User: The target is D-alanine--poly(phosphoribitol) ligase subunit 2 from Alphaproteobacteria.

Target sequence: MTNYVQWLKGWFAERAPEIKLAPEENFFEQGAIDSFGVIELIEEIEENYSIRFSNEDFQDRRFSSIKGLGELLAEKSQP

Starting nanobody, numbered sequentially: EVQLVESGGGLVQPGGSLRLSCAASGFTDPPFVMAWFRQAPGKEREFVAESFVFGVTNYGASVVGRFTMSRDDSKNTVYLQMNSLRAEDTAVYYCAALSLSPGGRLQYYWGQGTLVTVSS

Modelled complex:
Amino acid sequence: MTNYVQWLKGWFAERAPEIKLAPEENFFEQGAIDSFGVIELIEEIEENYSIRFSNEDFQDRRFSSIKGLGELLAEKSQP
Amino acid sequence: EVQLVESGGGLVQPGGSLRLSCAASGFTDPPFVMAWFRQAPGKEREFVAESFVFGVTNYGASVVGRFTMSRDDSKNTVYLQMNSLRAEDTAVYYCAALSLSPGGRLQYYWGQGTLVTVSS
């Protein structure tokens, strides 16, 4: 969903402005986020969108890119 | 119940090598992050290395180039290969796992630690 992708782009641009992160790139491999950043990202997503994560979501390879995570969030936000 | 069991600590001479292991059990899914931290006497716990479930690994500045972390998901085990050891590497080394708690909070779980002493 386009809104999630735009929000994620902003989030990464604010926290890792030195890294030009394409939506399909693995943001862990690019060094844009570490484990403490993930904790913060998850808290902000839950706060902003009332989305609940499961451990299976962290096993999903889509979690590791802006495009993929945006798709995962869109799936989880549907009633 | 979740358990993290470190092994491989001991006494080693400066310049030597040591390999730590951590066996993880009780997790329904592989933890999102497996990590090593260390705590020297009188100091705060220090980040050493982390490995995400998809294989990306980050290192603390004090150990980069000397330590190598690896992850074997088939055995739910992580390793820390420590080379070119120095006296300042003396610490209790803790294995840690980042995973959702039953309450839905993403948090670290900790092992009991294994002592590494670097001394002549």

Model: All structures and changes in binding here are predictions, not measurements.

User: The nanobody's Glu50 in CDR2 and Tyr108 in CDR3 both hydrogen-bond to the target's Ser35, and Tyr108 also touches the target's Phe36. Suppose we change glutamate 50 to glycine and tyrosine 108 to serine. Is that an upgrade?

Model: No, a large predicted downgrade, with no reliable placement on the target. Removing both partners of Ser35 may be responsible, though their effects cannot be separated here.

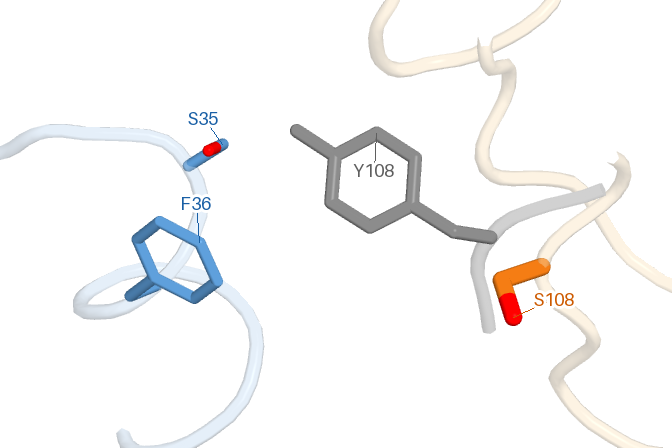
Tyrosine 108 to serine, overlaid on the earlier pose near target Ser35 and Phe36, with the old side chain gray, the new one orange and target residues blue. Dashes in these pictures mark polar contacts in a single prediction; the text counts only contacts that most of the models share.

User: Leu106 in CDR3 rests against the target's Ile39 and Phe58. Assume we change leucine 106 to tyrosine. Does predicted binding drop?

Model: Yes, sharply. Tyrosine keeps Phe58, reaches the target's Ile42, and hydrogen-bonds to its Glu46 and Phe53 backbone, but leaves Ile39. The new bonds apparently cannot make up for a poorer fit in this hydrophobic patch.

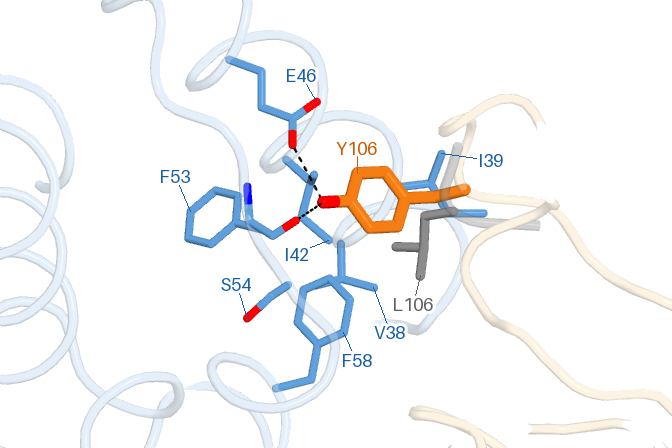
Leucine 106 to tyrosine, with target Ile39, Ile42, Glu46, Phe53 and Phe58.

User: Evaluate leucine 106 to histidine, at that same spot against Ile39 and Phe58: better, worse or equivalent?

Model: A much worse binder, by prediction. Histidine keeps only Ile39, and hydrogen bonds elsewhere to the target's Asn55 and Gln59 disappear, although another to Asn55 forms. A polar ring probably suits this oily surface poorly.

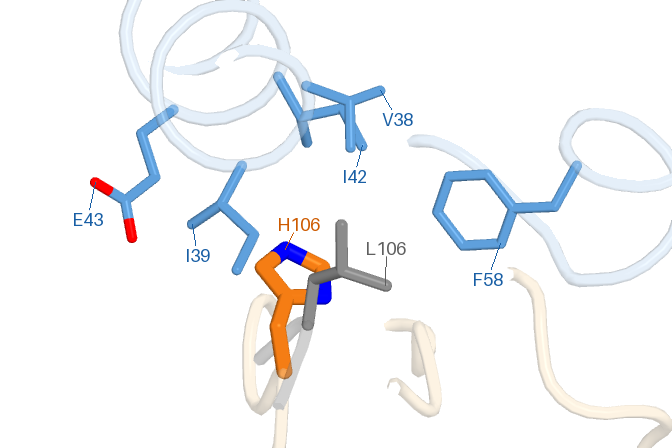
Leucine 106 to histidine, with target Ile39, Ile42 and Phe58.

User: Does changing only tyrosine 108 to threonine, where the ring meets the target's Ser35 and Phe36, outperform the working design?

Model: No, it is predicted to underperform. Threonine makes no lasting contact, and the binder's Ser99 and Leu100 lose their hydrogen bonds to the target's Asn55. A large side chain here may help seat the whole loop.

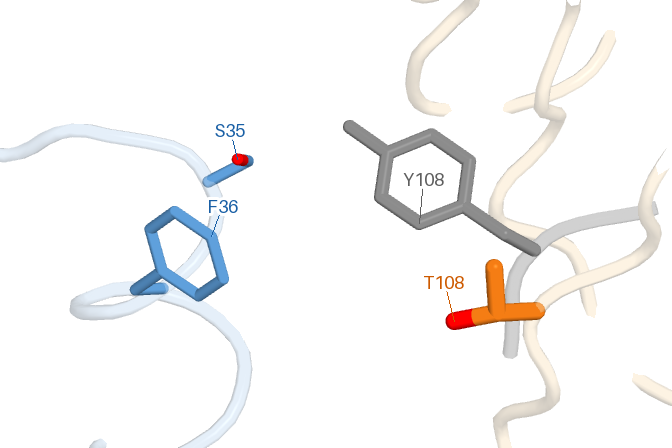
Tyrosine 108 to threonine, with target Ser35 and Phe36.

User: Phe52 in CDR2 covers the target's Phe28, Asp34 and Ser35. Leu100 in CDR3 touches its Ser54, Asn55 and Phe58. Would phenylalanine 52 to asparagine plus leucine 100 to histidine be an upgrade?

Model: No, a predicted downgrade. Asparagine only grazes Phe28. Histidine keeps Phe58 and a backbone hydrogen bond to Asn55, and adds one to the target's Phe53 backbone. Lost hydrophobic surface at either position could explain the result.

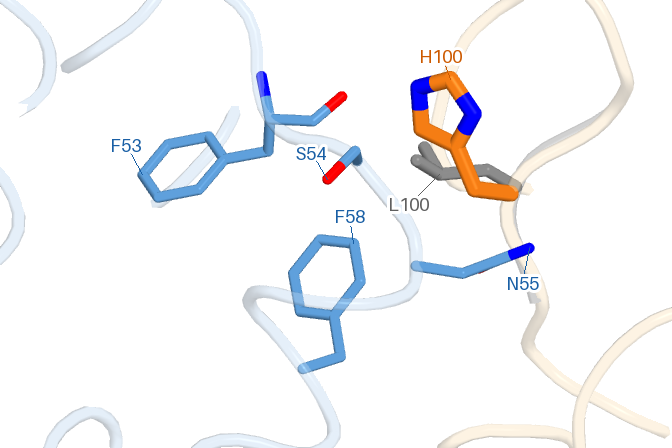
Leucine 100 to histidine, with target Phe53, Ser54, Asn55 and Phe58.

User: Assume we change glutamate 50 to tyrosine, replacing a hydrogen-bond partner of the target's Ser35. Is binding expected to fall?

Model: Yes, it is predicted to fall steeply. The ring lies against the target's Asp34 and Ser35 without that bond, suggesting that bulk cannot substitute for a well-placed carboxylate.

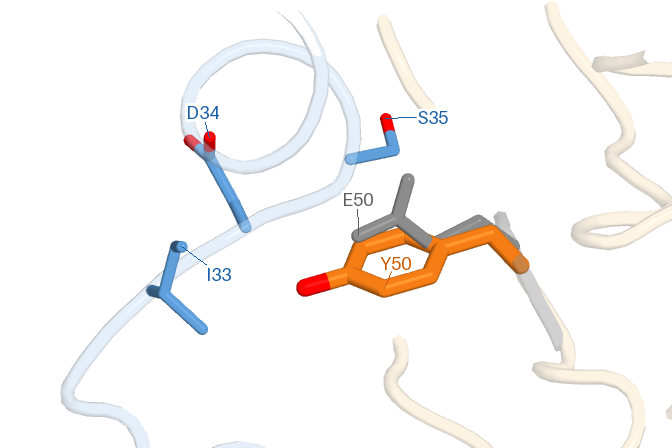
Glutamate 50 to tyrosine, with target Ile33, Asp34 and Ser35.

User: Asp29 in CDR1 touches the target's Asn55, while Tyr108 meets its Ser35 and Phe36. How does aspartate 29 to leucine with tyrosine 108 to tryptophan rate?

Model: As a better predicted binder, and it becomes the working design. Leucine spans the target's Asn55, Glu56 and Gln59, and tryptophan rests on Ser35 without a hydrogen bond. Removing a negative charge near Glu56 may help, as may the larger ring, but neither replacement can take sole credit.

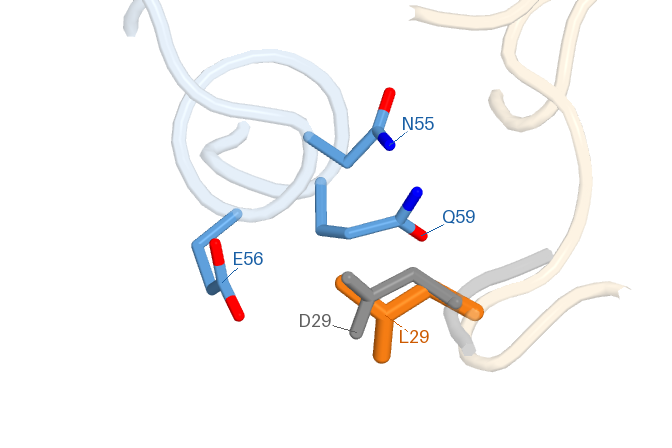
Aspartate 29 to leucine, with target Asn55, Glu56 and Gln59.

User: Gly104 in CDR3 just brushes the target's Arg52, and Trp108 now sits on its Ser35. Does glycine 104 to glutamine with tryptophan 108 to histidine beat the working design?

Model: No, it falls far short in the prediction. Glutamine finds no stable partner, histidine shifts to the target's Phe36, and the binder's Ser99 loses its bond to the target's Asn55. Either replacement might unsettle the loop.

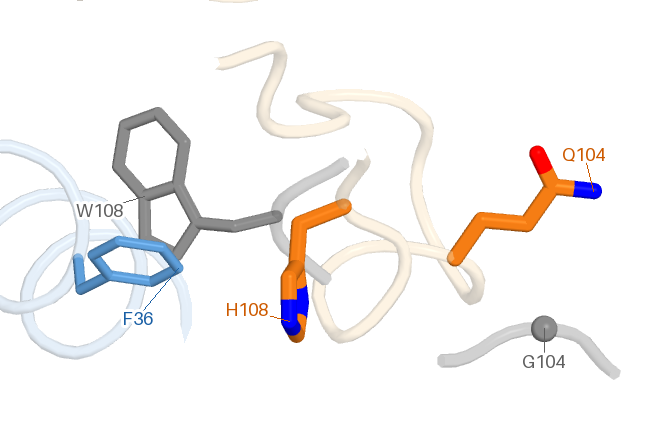
Tryptophan 108 to histidine and glycine 104 to glutamine near target Phe36, with the old binder overlaid on the new pose.

User: Phe54 in CDR2 contacts the target's Phe28, Gln59, Asp60, Arg61 and Phe63. Suppose we change phenylalanine 54 to serine. Is that an upgrade?

Model: More of a wash in predicted binding, so the working design stays. Serine holds none of those contacts, while the binder's Phe32 regains Phe28. The ring seems to contribute less than its many neighbors suggest.

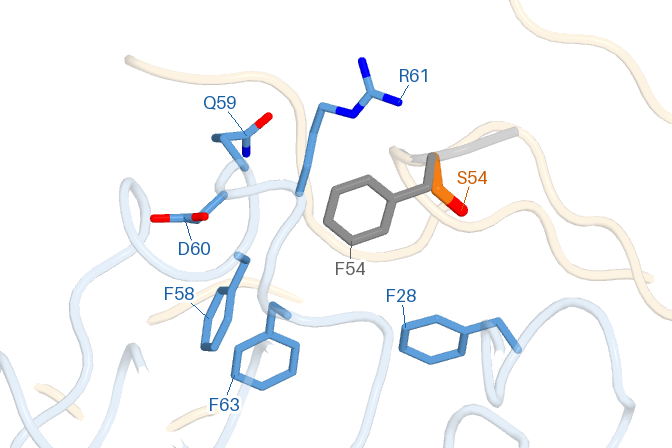
Phenylalanine 54 to serine, with target Phe28, Gln59, Asp60, Arg61 and Phe63.

User: Leu100 lies along the target's Ser54, Asn55 and Phe58, and Leu106 against its Ile39 and Phe58. With leucine 100 to tryptophan and leucine 106 to asparagine, does predicted binding drop?

Model: Yes, heavily. Tryptophan touches the target's Ile42 and Phe58 and keeps the backbone bond to Asn55. Asparagine trades its position's hydrophobic contacts for a hydrogen bond to the target's Glu43. That exchange, the bulky ring or both may be costly.

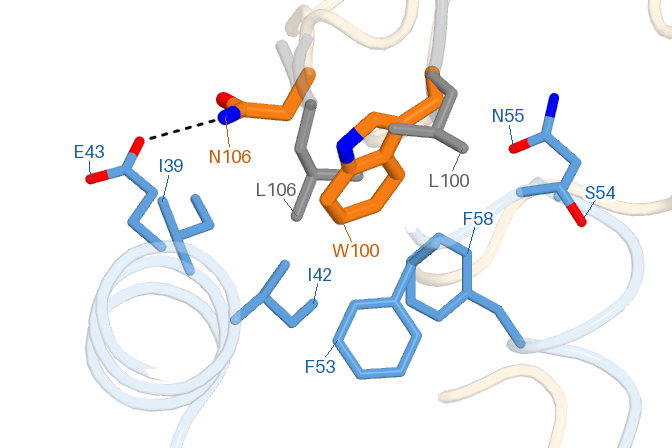
Leucine 100 to tryptophan and leucine 106 to asparagine, with target Ile39, Ile42, Glu43, Asn55 and Phe58.

User: Evaluate phenylalanine 54 to leucine with glycine 104 to arginine. The old ring spans the target's Phe28, Gln59 to Arg61, and Phe63, and the glycine skims its Arg52.

Model: Equivalent by prediction, and not kept. Leucine retains Gln59 and Arg61. Arginine gains contact with Arg52, perhaps offset by repulsion between their positive charges.

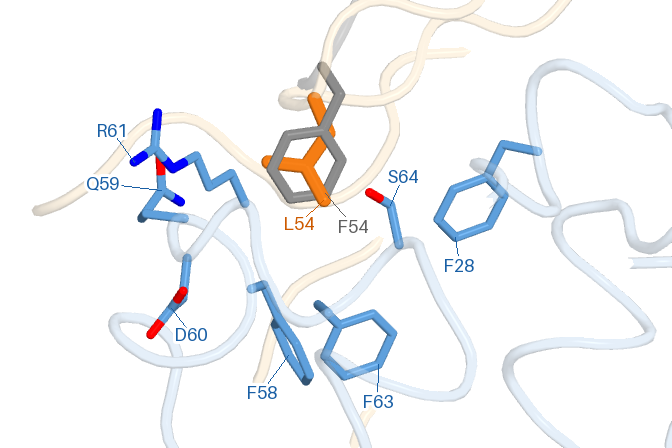
Phenylalanine 54 to leucine, with target Phe28, Gln59, Arg61 and Phe63.

User: The backbone of Pro30 in CDR1 hydrogen-bonds to the target's Gln59. Does proline 30 to tyrosine outperform the working design?

Model: No, its predicted binding is weaker. The bond survives, though the binder's Phe54 loses the target's Phe63. The contacts explain little, but proline's rigidity may help shape the loop.

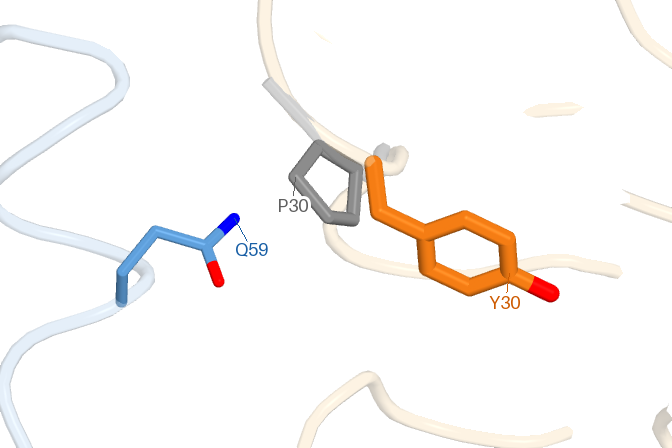
Proline 30 to tyrosine, with target Gln59.

User: Leu98 in CDR3 leans on the target's Ile39. Would leucine 98 to proline be an upgrade?

Model: No, a major predicted downgrade. Proline has no steady hold on the target, and the binder's Phe32 loses the target's Phe63. Leucine's fit against Ile39 probably matters, and proline may also distort the backbone.

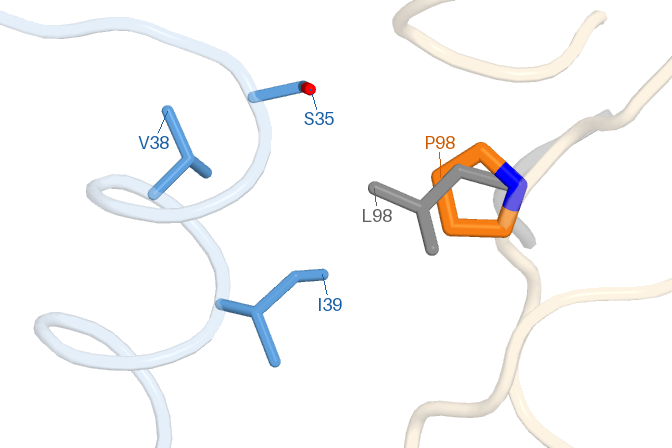
Leucine 98 to proline, with target Ser35, Val38 and Ile39.

User: Phe32 in CDR1 sits against the target's Val38, Phe58 and Phe63. Assume we change phenylalanine 32 to leucine. Does predicted binding drop?

Model: No, it is predicted to rise, making this the working design. Leucine keeps Val38 and Phe58, while the binder's Leu100 gains the target's Phe53 and Leu106 gains its Ile42. The smaller side chain may let CDR3 settle closer.

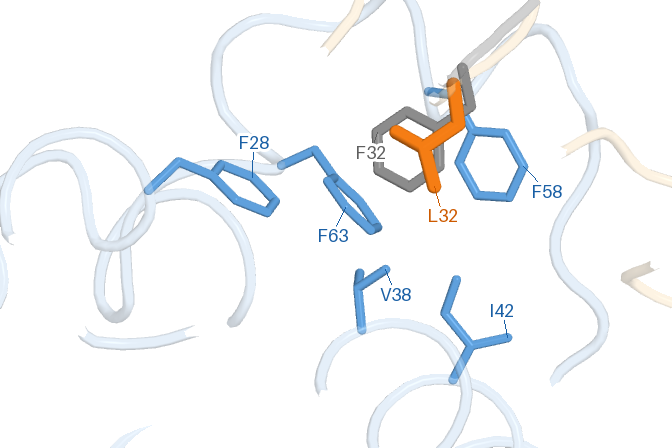
Phenylalanine 32 to leucine, with target Val38, Ile42, Phe58 and Phe63.

User: Leu106 now meets the target's Ile39, Ile42 and Phe58. Is leucine 106 to methionine better, worse or equivalent?

Model: Equivalent in the prediction, so leucine stays. Methionine keeps Ile42 and Phe58 but not Ile39. Being flexible and nonpolar, it presumably fits where tyrosine and histidine do not.

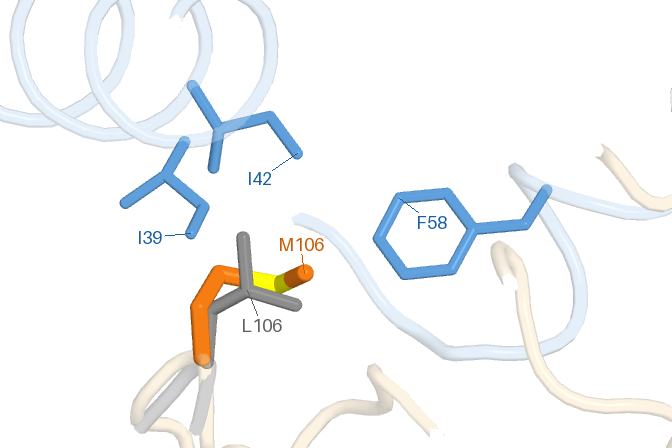
Leucine 106 to methionine, with target Ile39, Ile42 and Phe58.

User: Glu50 bonds to the side chain and backbone of the target's Ser35, and Leu100 touches its Phe53, Ser54, Asn55 and Phe58. Does glutamate 50 to lysine with leucine 100 to phenylalanine come out ahead?

Model: No, it is predicted to trail badly. Lysine scarcely reaches the target's Asp34 and Ser35, while phenylalanine keeps leucine's partners. The lost hydrogen bonds are a plausible cause, but the added bulk could also hurt.

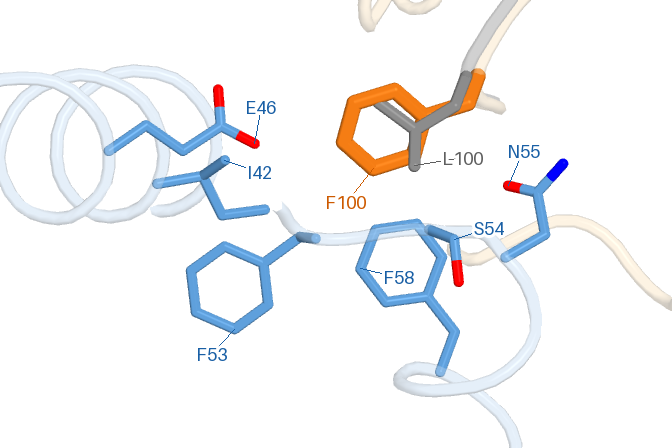
Leucine 100 to phenylalanine, with target Phe53, Ser54, Asn55 and Phe58.

User: Suppose we change leucine 98 to tyrosine, beside the target's Ile39. Is that an upgrade?

Model: No, predicted binding is far weaker. Tyrosine still touches Ile39, but the binder's Leu106 loses it, and Leu100 loses the target's Phe53 and Phe58. The ring probably pushes its neighbors out of place.

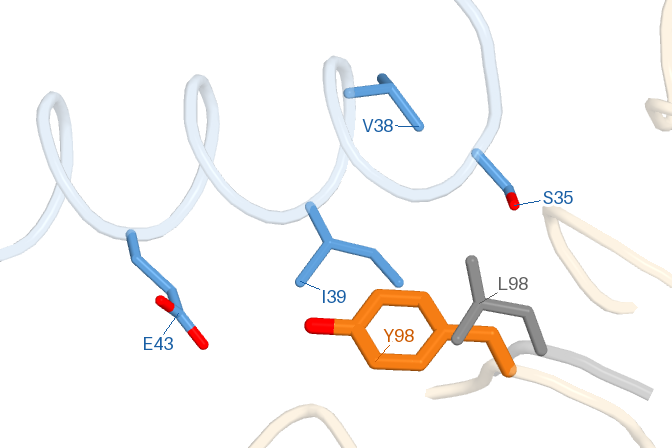
Leucine 98 to tyrosine, with target Ser35, Val38, Ile39 and Glu43.

User: Leu100 covers the target's Phe53 to Asn55 and Phe58, with a backbone bond to Asn55. With leucine 100 to tryptophan alone, does predicted binding drop?

Model: Yes, greatly. Tryptophan adds the target's Ile42, but the backbone bond disappears, and the binder's Leu32 and Leu106 lose the target's Val38 and Ile42, respectively. Crowding is the likely reason.

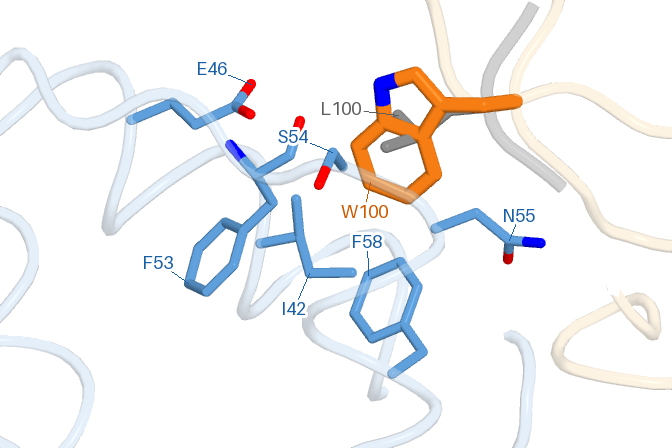
Leucine 100 to tryptophan, with target Ile42, Phe53, Asn55 and Phe58.

User: Which design is best overall, and what does this target want?

Model: The best carries aspartate 29 to leucine, phenylalanine 32 to leucine and tyrosine 108 to tryptophan. It is predicted to bind far better than the start, with a confidently modelled interface.

Final sequence: EVQLVESGGGLVQPGGSLRLSCAASGFTLPPLVMAWFRQAPGKEREFVAESFVFGVTNYGASVVGRFTMSRDDSKNTVYLQMNSLRAEDTAVYYCAALSLSPGGRLQWYWGQGTLVTVSS

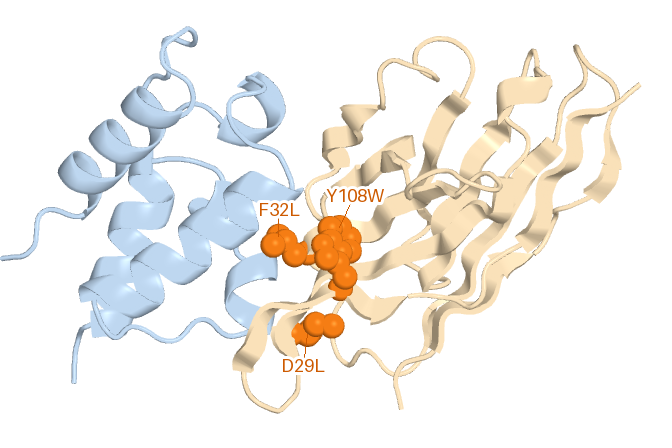
The final complex, with the target pale blue, the binder pale orange and side chains differing from the start as orange spheres.

The predictions favor medium-sized, nonpolar side chains against the target's Val38, Ile39, Ile42, Phe53 and Phe58: leucine at binder positions 32, 98, 100 and 106, with methionine tolerated at 106. At the target's Ser35, they favor the binder's Glu50 for hydrogen bonds and a large aromatic at 108.

The favored design also has the binder's Leu29 near the target's Glu56, Pro30 bonding to its Gln59, Ser99 and the Leu100 backbone bonding to its Asn55, and Phe52 on its Phe28. Binder position 54 appears forgiving. The predictions argue against rings at 98, 100 or 106, polar groups at 106, shrinking 108 or replacing Glu50. Extra contacts do not reliably improve predicted binding, especially when neighbors lose theirs.